Researcher: A helix-borne phenylalanine, touched by both chains of an antibody Fv, marks this site on the FeS cluster biogenesis domain-containing protein from Paenibacillus.

The target is: MYIHLTDAAAERLSSYDLAEGERFRLVYDAEGCGCAVSGVAALWLTNAPESDEREAQTNVGNVSIAYLQRHEVFFEDRLRLDYNPERRAFRLSSNGQIYGNGIDVIDRRAALRTPADAPR

The starting antibody is: VH: EVQLVQSGAEVKKPGSSVKVSCKASGGSFSNYLYSWVRQAPGQGLEWMGVILPDLGFINYAQKFQGRVTITADESTSTAYMELSSLRSEDTAVYYCARFQKIRHSFSYLAYWGQGTLVTVSS VL: NFMLTQPHSVSESPGKTVTISCTRSSGSITDYYIQWYQQRPGSAPTTVIYDNSNRPSGVPDRFSGSIDSSSNSASLTISGLKTEDEADYYCQSFIIPPITVVFGGGTKLTVL

The two are predicted to dock like this:
């Protein structure tokens, strides 16, 4: 998977102060409570490793985006990620398709030694 | 070559349910999208929903939400569509179809079952 | 949230060229790939165009597809029209994400 970052997208992602083990992950988010969820493209900020996590290739050496191998089928092999500062949202697309126009970074980090570590 | 073989024609009464099967052969099953599409006599194609068996992902057309259930059995390479609370307007040929992967992603419905005629009459 | 609108019918003589339109009701036609399907009576559909302009193997090159952002439409063009081309034609948009299929209403092509 190759993701071309615009200057605006690279600048926005670089503005995050990532701790060790923190990363951005492109996901096909199919989660929903009490209903059928069709899935959406999302950017997660995460510190939870996944066994099938892979790093996408990008045009920017100082920004890393991961993805899940099991989600790769939902995305084309060549993508573009843009950021609109006025809307404070990302746009993910390819040459022939839009994957999302209002993508936020969703914080999915688990806090260490917090209630989030409680049994599920 | 992938083949999709559907269950036979059915005659149903209003208010009942129908479950149509779609068995895939000649290729992988679980890592492809399967769509259900119906066509009433003399009418156009109408999308009902999709399933990706290996991830358990399902999406229904809003028109059928609450009446349609799409499932898959990976052990038999078979997809199912169940439509409940049948009305005479549900008389149609019901197709299953599988998407082709292009550009590492899903593109077009390349493989179609033979269709299953469901007749709803009193 | 969008519809794909096709003419109900088109007709043309053998050897001529016909164009079938597919107009998107809201948003841009460039947002998602467009597919075209041919359906003969009593048969399941078959694909003639995918990803706006590509032909599957075995589809004659007299079938072509295009999109036009100014009219917000896709077009299927069949040149050198043959009587065997008489069928119903559907445009289709395939959205990911969420995974959603939208069919046009269909166009009956008559070759006379």

Numbering runs sequentially along each chain, with antibody residues marked heavy or light. What do the comparisons rest on?

Modeller: Every structure and outcome here is computed, and none is confirmed by experiment. Each variant is made from the running best and compared with it.

Researcher: Light Y33 hydrogen-bonds to target E76 and the G96 backbone, and lies against both and Q97. Assuming the light Y33R variant were built, would it beat the running best at binding?

Modeller: Probably not; it is predicted to fall short. Arginine keeps the backbone bond and forms a salt bridge with target E76, but loses Q97. The charge pair apparently cannot replace the ring's packing.

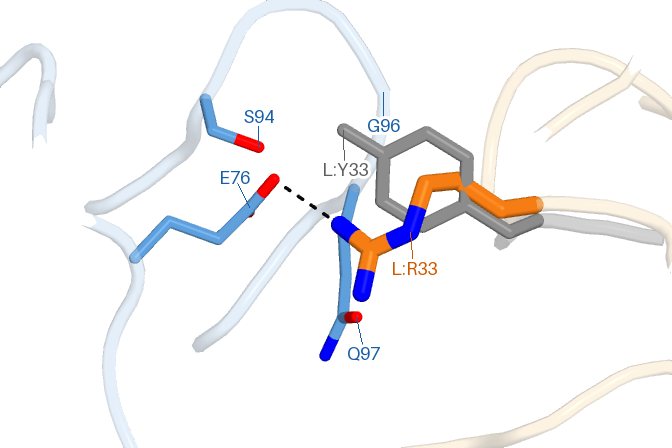
Light Y33R is shown with the old side chain gray, the new one orange, and target E76, S94, G96 and Q97 blue. These views use one predicted model apiece and draw its polar contacts as dashes; the discussion ignores those that don't recur across predictions.

Researcher: Heavy R103 forms a salt bridge with target E76, light Y33's partner. Tell me if heavy R103K with light Y33F compromises binding.

Modeller: Yes, predicted binding is severely compromised, and no reliable pose emerges. Phenylalanine lacks the hydroxyl and lysine has a shorter reach, so both links to target E76 may suffer, though neither edit can be singled out.

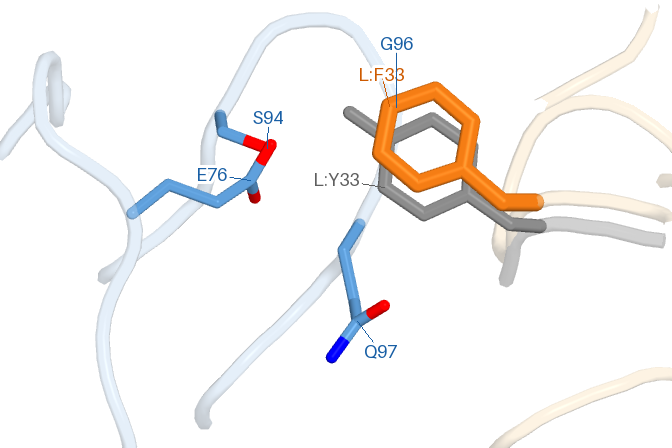
Light Y33F is shown with target E76, S94, G96 and Q97.

Researcher: Light Y32 rests against target Q97. Explain what light Y32L does to binding.

Modeller: It greatly impairs modelled binding. The antibody's placement becomes uncertain, so contacts cannot explain why. Perhaps a flat ring suits the glutamine's amide better than a branched aliphatic chain.

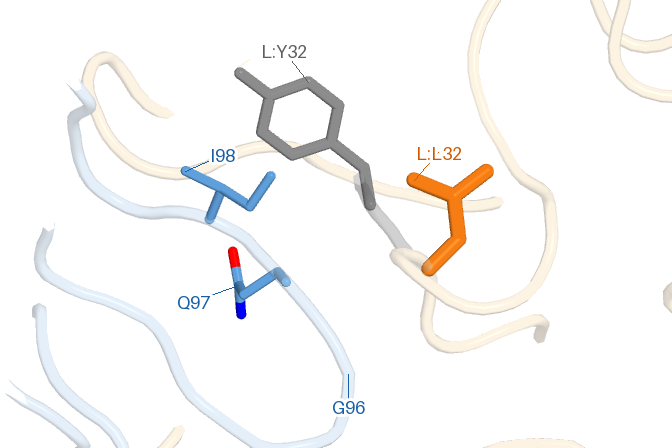
Light Y32L is shown with target G96, Q97 and I98.

Researcher: Heavy R103E reverses the charge paired with target E76. If built, would this variant beat the running best?

Modeller: Probably not; it is expected to fall far short. There is no dependable pose, but a carboxylate near target E76 and D77 plausibly turns attraction into repulsion.

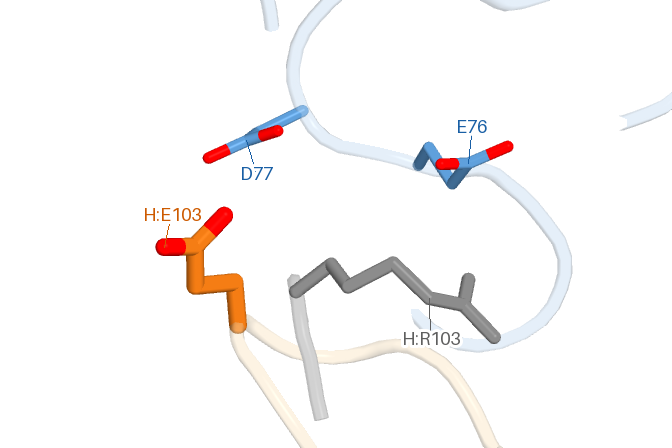
Heavy R103E is laid onto the earlier design's pose beside target E76 and D77.

Researcher: Light D31 touches target I98, and their backbones hydrogen-bond. Tell me if light D31W compromises binding.

Modeller: Yes, heavily, in the prediction, and the complex has no trustworthy arrangement. A backbone bond needs no particular side chain, but the bulky indole may keep the loop from approaching, or the aspartate's charge may matter.

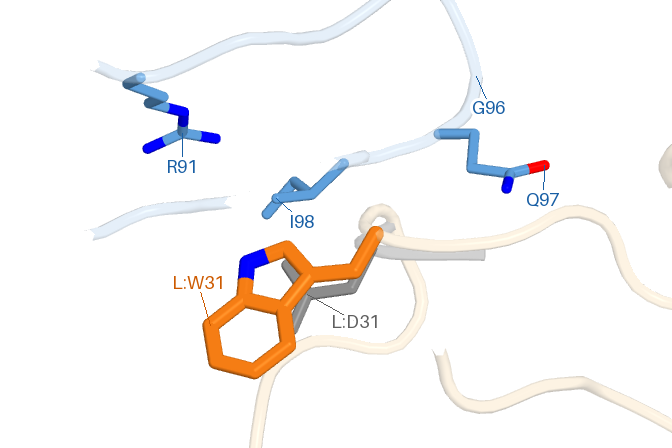
Light D31W is laid onto the earlier design's pose beside target R91, G96, Q97 and I98.

Researcher: Heavy S105 hydrogen-bonds to the target V73 backbone and touches E76. Explain what heavy S105T does together with light D31E, at the contact with target I98.

Modeller: The pair sharply impairs predicted binding and leaves the pose unresolved. Each edit adds just one carbon, which suggests a tight tolerance somewhere without showing where.

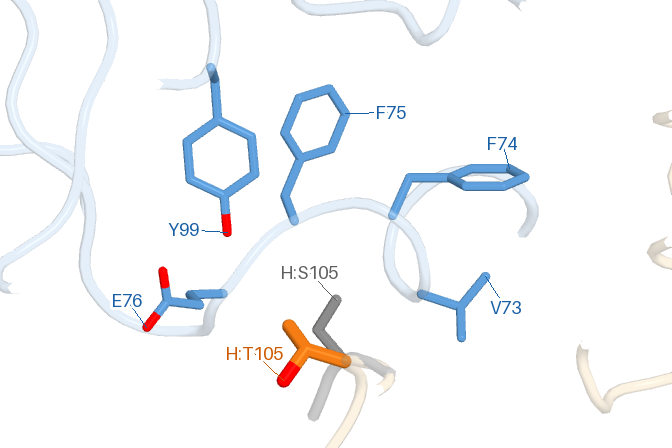
Heavy S105T is laid onto the earlier design's pose beside target V73, F74, F75, E76 and Y99.

Researcher: Heavy F57 lies against target Y28, A30 and S38. Would heavy F57N, with heavy S105L at the bond to target V73, beat the running best?

Modeller: Probably not; it is predicted to be far weaker, with no credible placement. Asparagine gives up hydrophobic surface, and leucine trades a hydroxyl for bulk; either could be responsible. The starting design remains the running best.

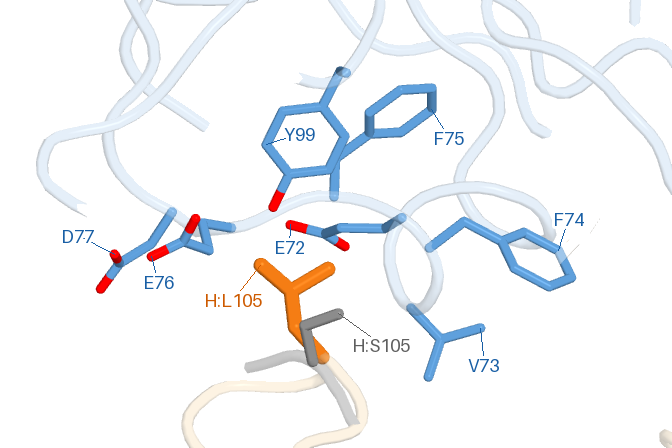
Heavy S105L is laid onto the earlier design's pose near target V73, F74, F75 and E76.

Researcher: Heavy L52 touches target F74, the helical phenylalanine, while heavy S105 bonds to neighbouring target V73. Tell me if heavy L52Y with heavy S105T compromises binding.

Modeller: It doesn't; it greatly strengthens predicted binding, and both edits carry forward. Tyrosine covers target V73 as well as F74, while threonine keeps serine's contacts. Broader coverage of this hydrophobic patch is a likely reason, though neither edit is isolated. Threonine's acceptance here also casts suspicion on light D31E in the earlier pair.

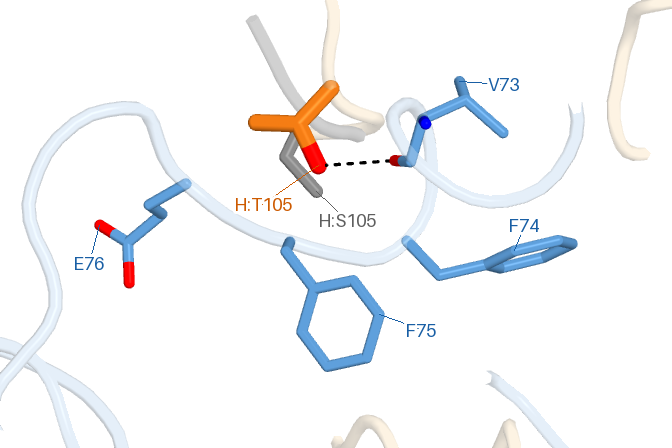
Heavy S105T is shown with target V73, F74, F75 and E76.

Researcher: Heavy F57 now meets target Y28, A30 and F74, and light Y32 still meets target Q97. Explain what heavy F57V with light Y32H does to binding.

Modeller: It enhances modelled binding, making this the running best. Valine touches target Y28, S38 and F74. Histidine stays against target Q97 and adds a hydrogen bond to it. Unlike the earlier leucine, it offers a flat, polar ring, which may help, but the credit cannot be divided between the edits.

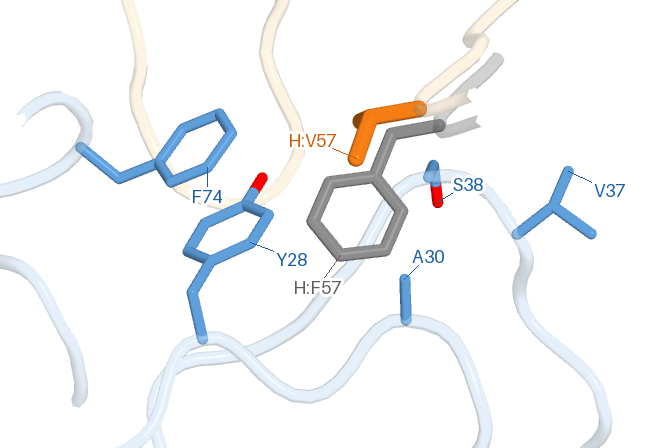
Heavy F57V is shown with target Y28, A30, V37, S38 and F74.

Researcher: Heavy I58 leans on target V37 and pairs backbones with S38. Assuming heavy I58T were built, would it bind better than the running best?

Modeller: Probably not; they are predicted to be about even, so isoleucine stays. Threonine only grazes target S38, while heavy R103 and H104 gain hydrogen bonds to target D77. Gains on one side may offset losses on the other.

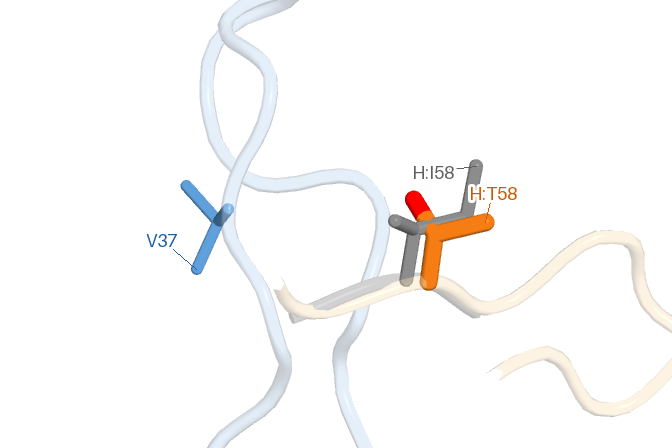
Heavy I58T is shown with target V37.

Researcher: Heavy I58F changes that same contact with target V37, and light Y33V replaces the ring against target E76, G96 and Q97. Tell me if the pair compromises binding.

Modeller: Yes, computed binding is compromised. Phenylalanine keeps isoleucine's contacts and adds target A36, but valine retains only target G96, and the third light loop sheds contacts too. The short valine seems the likelier cause, though it is not tested alone.

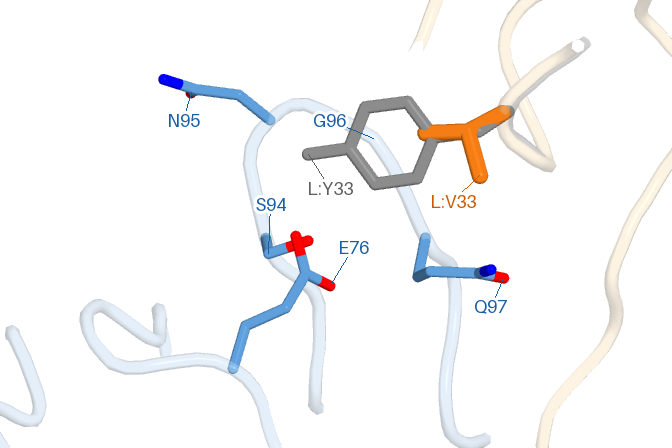
Light Y33V is shown with target E76, S94, N95, G96 and Q97.

Researcher: Light I96 sits against target Y28, F74 and Q97. Explain what light I96L does alongside light Y33K, which replaces the tyrosine bonded to target E76.

Modeller: Together they impair predicted binding. Leucine keeps target Y28 and F74, and trades packing against Q97 for a hydrogen bond from its own backbone. Lysine forms a salt bridge with target E76 but loses Q97, echoing arginine and hinting again at the ring's value.

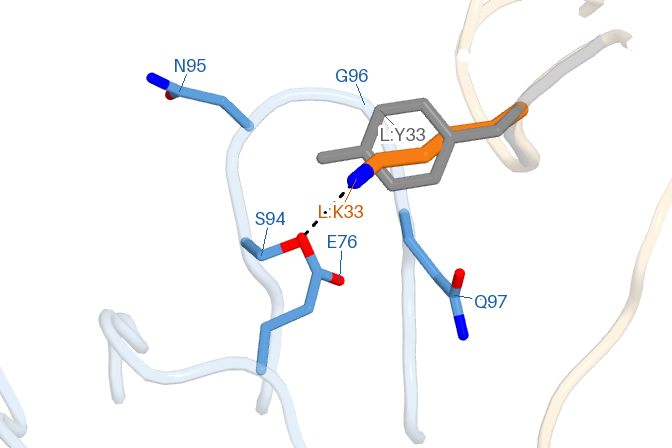
Light Y33K is shown with target E76, S94, N95, G96 and Q97.

Researcher: Heavy F106 presses against target V73 and F74. Would a heavy F106R variant beat the running best?

Modeller: Probably not; it is expected to bind less well. Arginine hydrogen-bonds to the backbones of both residues and to target Y99, but heavy K101 and T105 lose their hold on target V73. New polar bonds seem poor compensation for uncovering a hydrophobic patch.

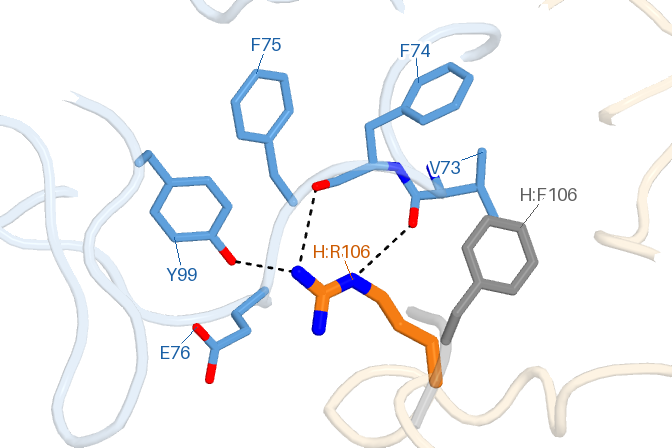
Heavy F106R is shown with target V73, F74, F75, E76 and Y99.

Researcher: Heavy H104 now just brushes target E72 and V73, while light Y33 still spans target E76, G96 and Q97. Tell me if heavy H104F with light Y33R compromises binding.

Modeller: Yes, modelled binding weakens. Phenylalanine hardly reaches target V73, and arginine again pairs with target E76 while giving up Q97. Light Y33R alone is unfavourable in the starting design, so it could account for this result.

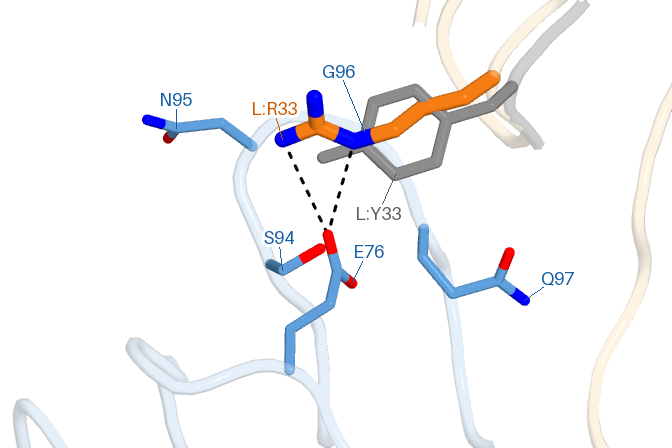
Light Y33R is shown with target E76, S94, N95, G96 and Q97.

Researcher: Heavy R103 now rests on target D77. Heavy T105 bonds to the target V73 backbone and touches F75 and E76. Explain what heavy R103K with heavy T105R does to binding.

Modeller: It leaves predicted binding about unchanged, and neither edit is kept. Lysine skims target D77, and arginine keeps target F75 and E76 but loses the hydrogen bond. Heavy F106 gains a backbone bond to target V73, which may compensate.

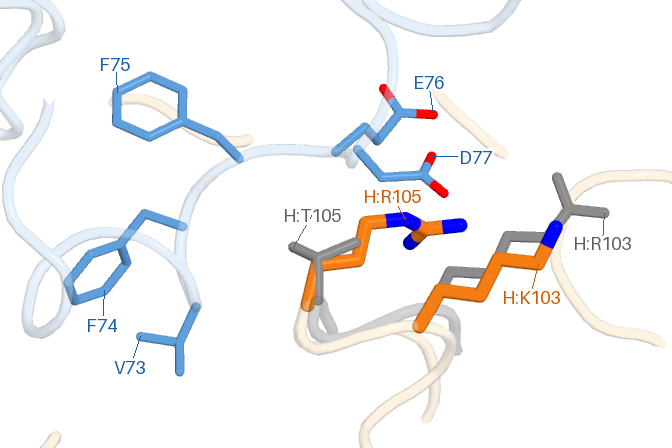
Heavy T105R and R103K are shown with target V73, F74, F75, E76 and D77.

Researcher: Light P97 nestles against target Y28, V40, A41 and Y99. Assuming light P97A were built, would it beat the running best?

Modeller: Most likely, yes; predicted binding improves, and the edit is kept. Alanine makes only glancing contact there, so its own packing does not explain the gain. Heavy N59 gains a hydrogen bond to the target S38 backbone as heavy I58 loses one, and the light I96 backbone bonds to target Y28. Removing proline's rigid ring may let the loops settle more favourably.

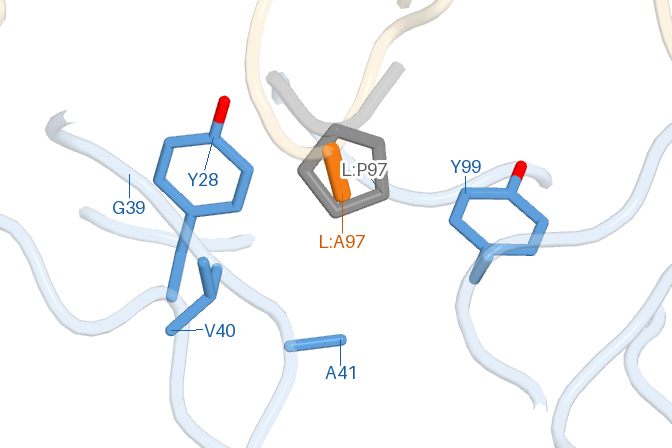
Light P97A is shown with target Y28, G39, V40, A41 and Y99.

Researcher: Which design is best overall?

Modeller: The one carrying heavy L52Y, F57V and S105T with light Y32H and P97A. It is predicted to bind far better than the start, with a confidently modelled interface.

Its sequence is: VH: EVQLVQSGAEVKKPGSSVKVSCKASGGSFSNYLYSWVRQAPGQGLEWMGVIYPDLGVINYAQKFQGRVTITADESTSTAYMELSSLRSEDTAVYYCARFQKIRHTFSYLAYWGQGTLVTVSS VL: NFMLTQPHSVSESPGKTVTISCTRSSGSITDHYIQWYQQRPGSAPTTVIYDNSNRPSGVPDRFSGSIDSSSNSASLTISGLKTEDEADYYCQSFIIAPITVVFGGGTKLTVL

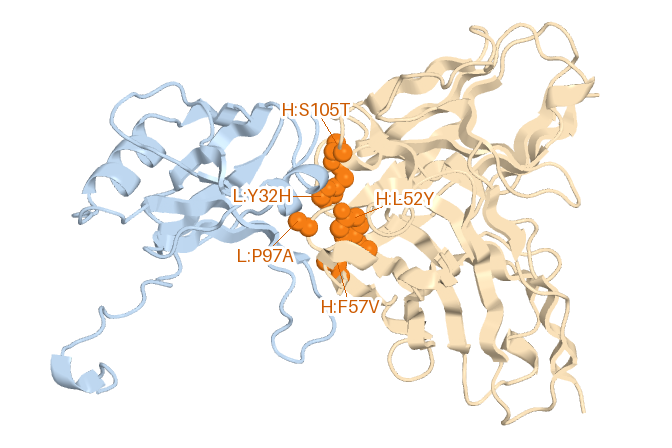
The whole final complex is shown with the target pale blue, the binder pale orange, and side chains that differ from the start as orange spheres.

Researcher: What does this target want from a binder?

Modeller: The predictions favour aromatic cover over target V73 and F74, supplied by heavy Y52 and F106, with hydrophobic heavy L55 and light I96 also meeting F74. The hydroxyl-bearing heavy T105 bonds to the target V73 backbone, although arginine is tolerated there in one pairing.

On the light chain, they favour tyrosine at 33 to span target E76 and Q97, a polar ring at 32, aspartate at 31 beside target I98, and alanine over proline at 97. They disfavour an acid at heavy 103 near target E76 and D77, arginine at heavy 106, leucine at light 32 and tryptophan at light 31. Every variant replacing light Y33 fares worse, even those that gain a salt bridge.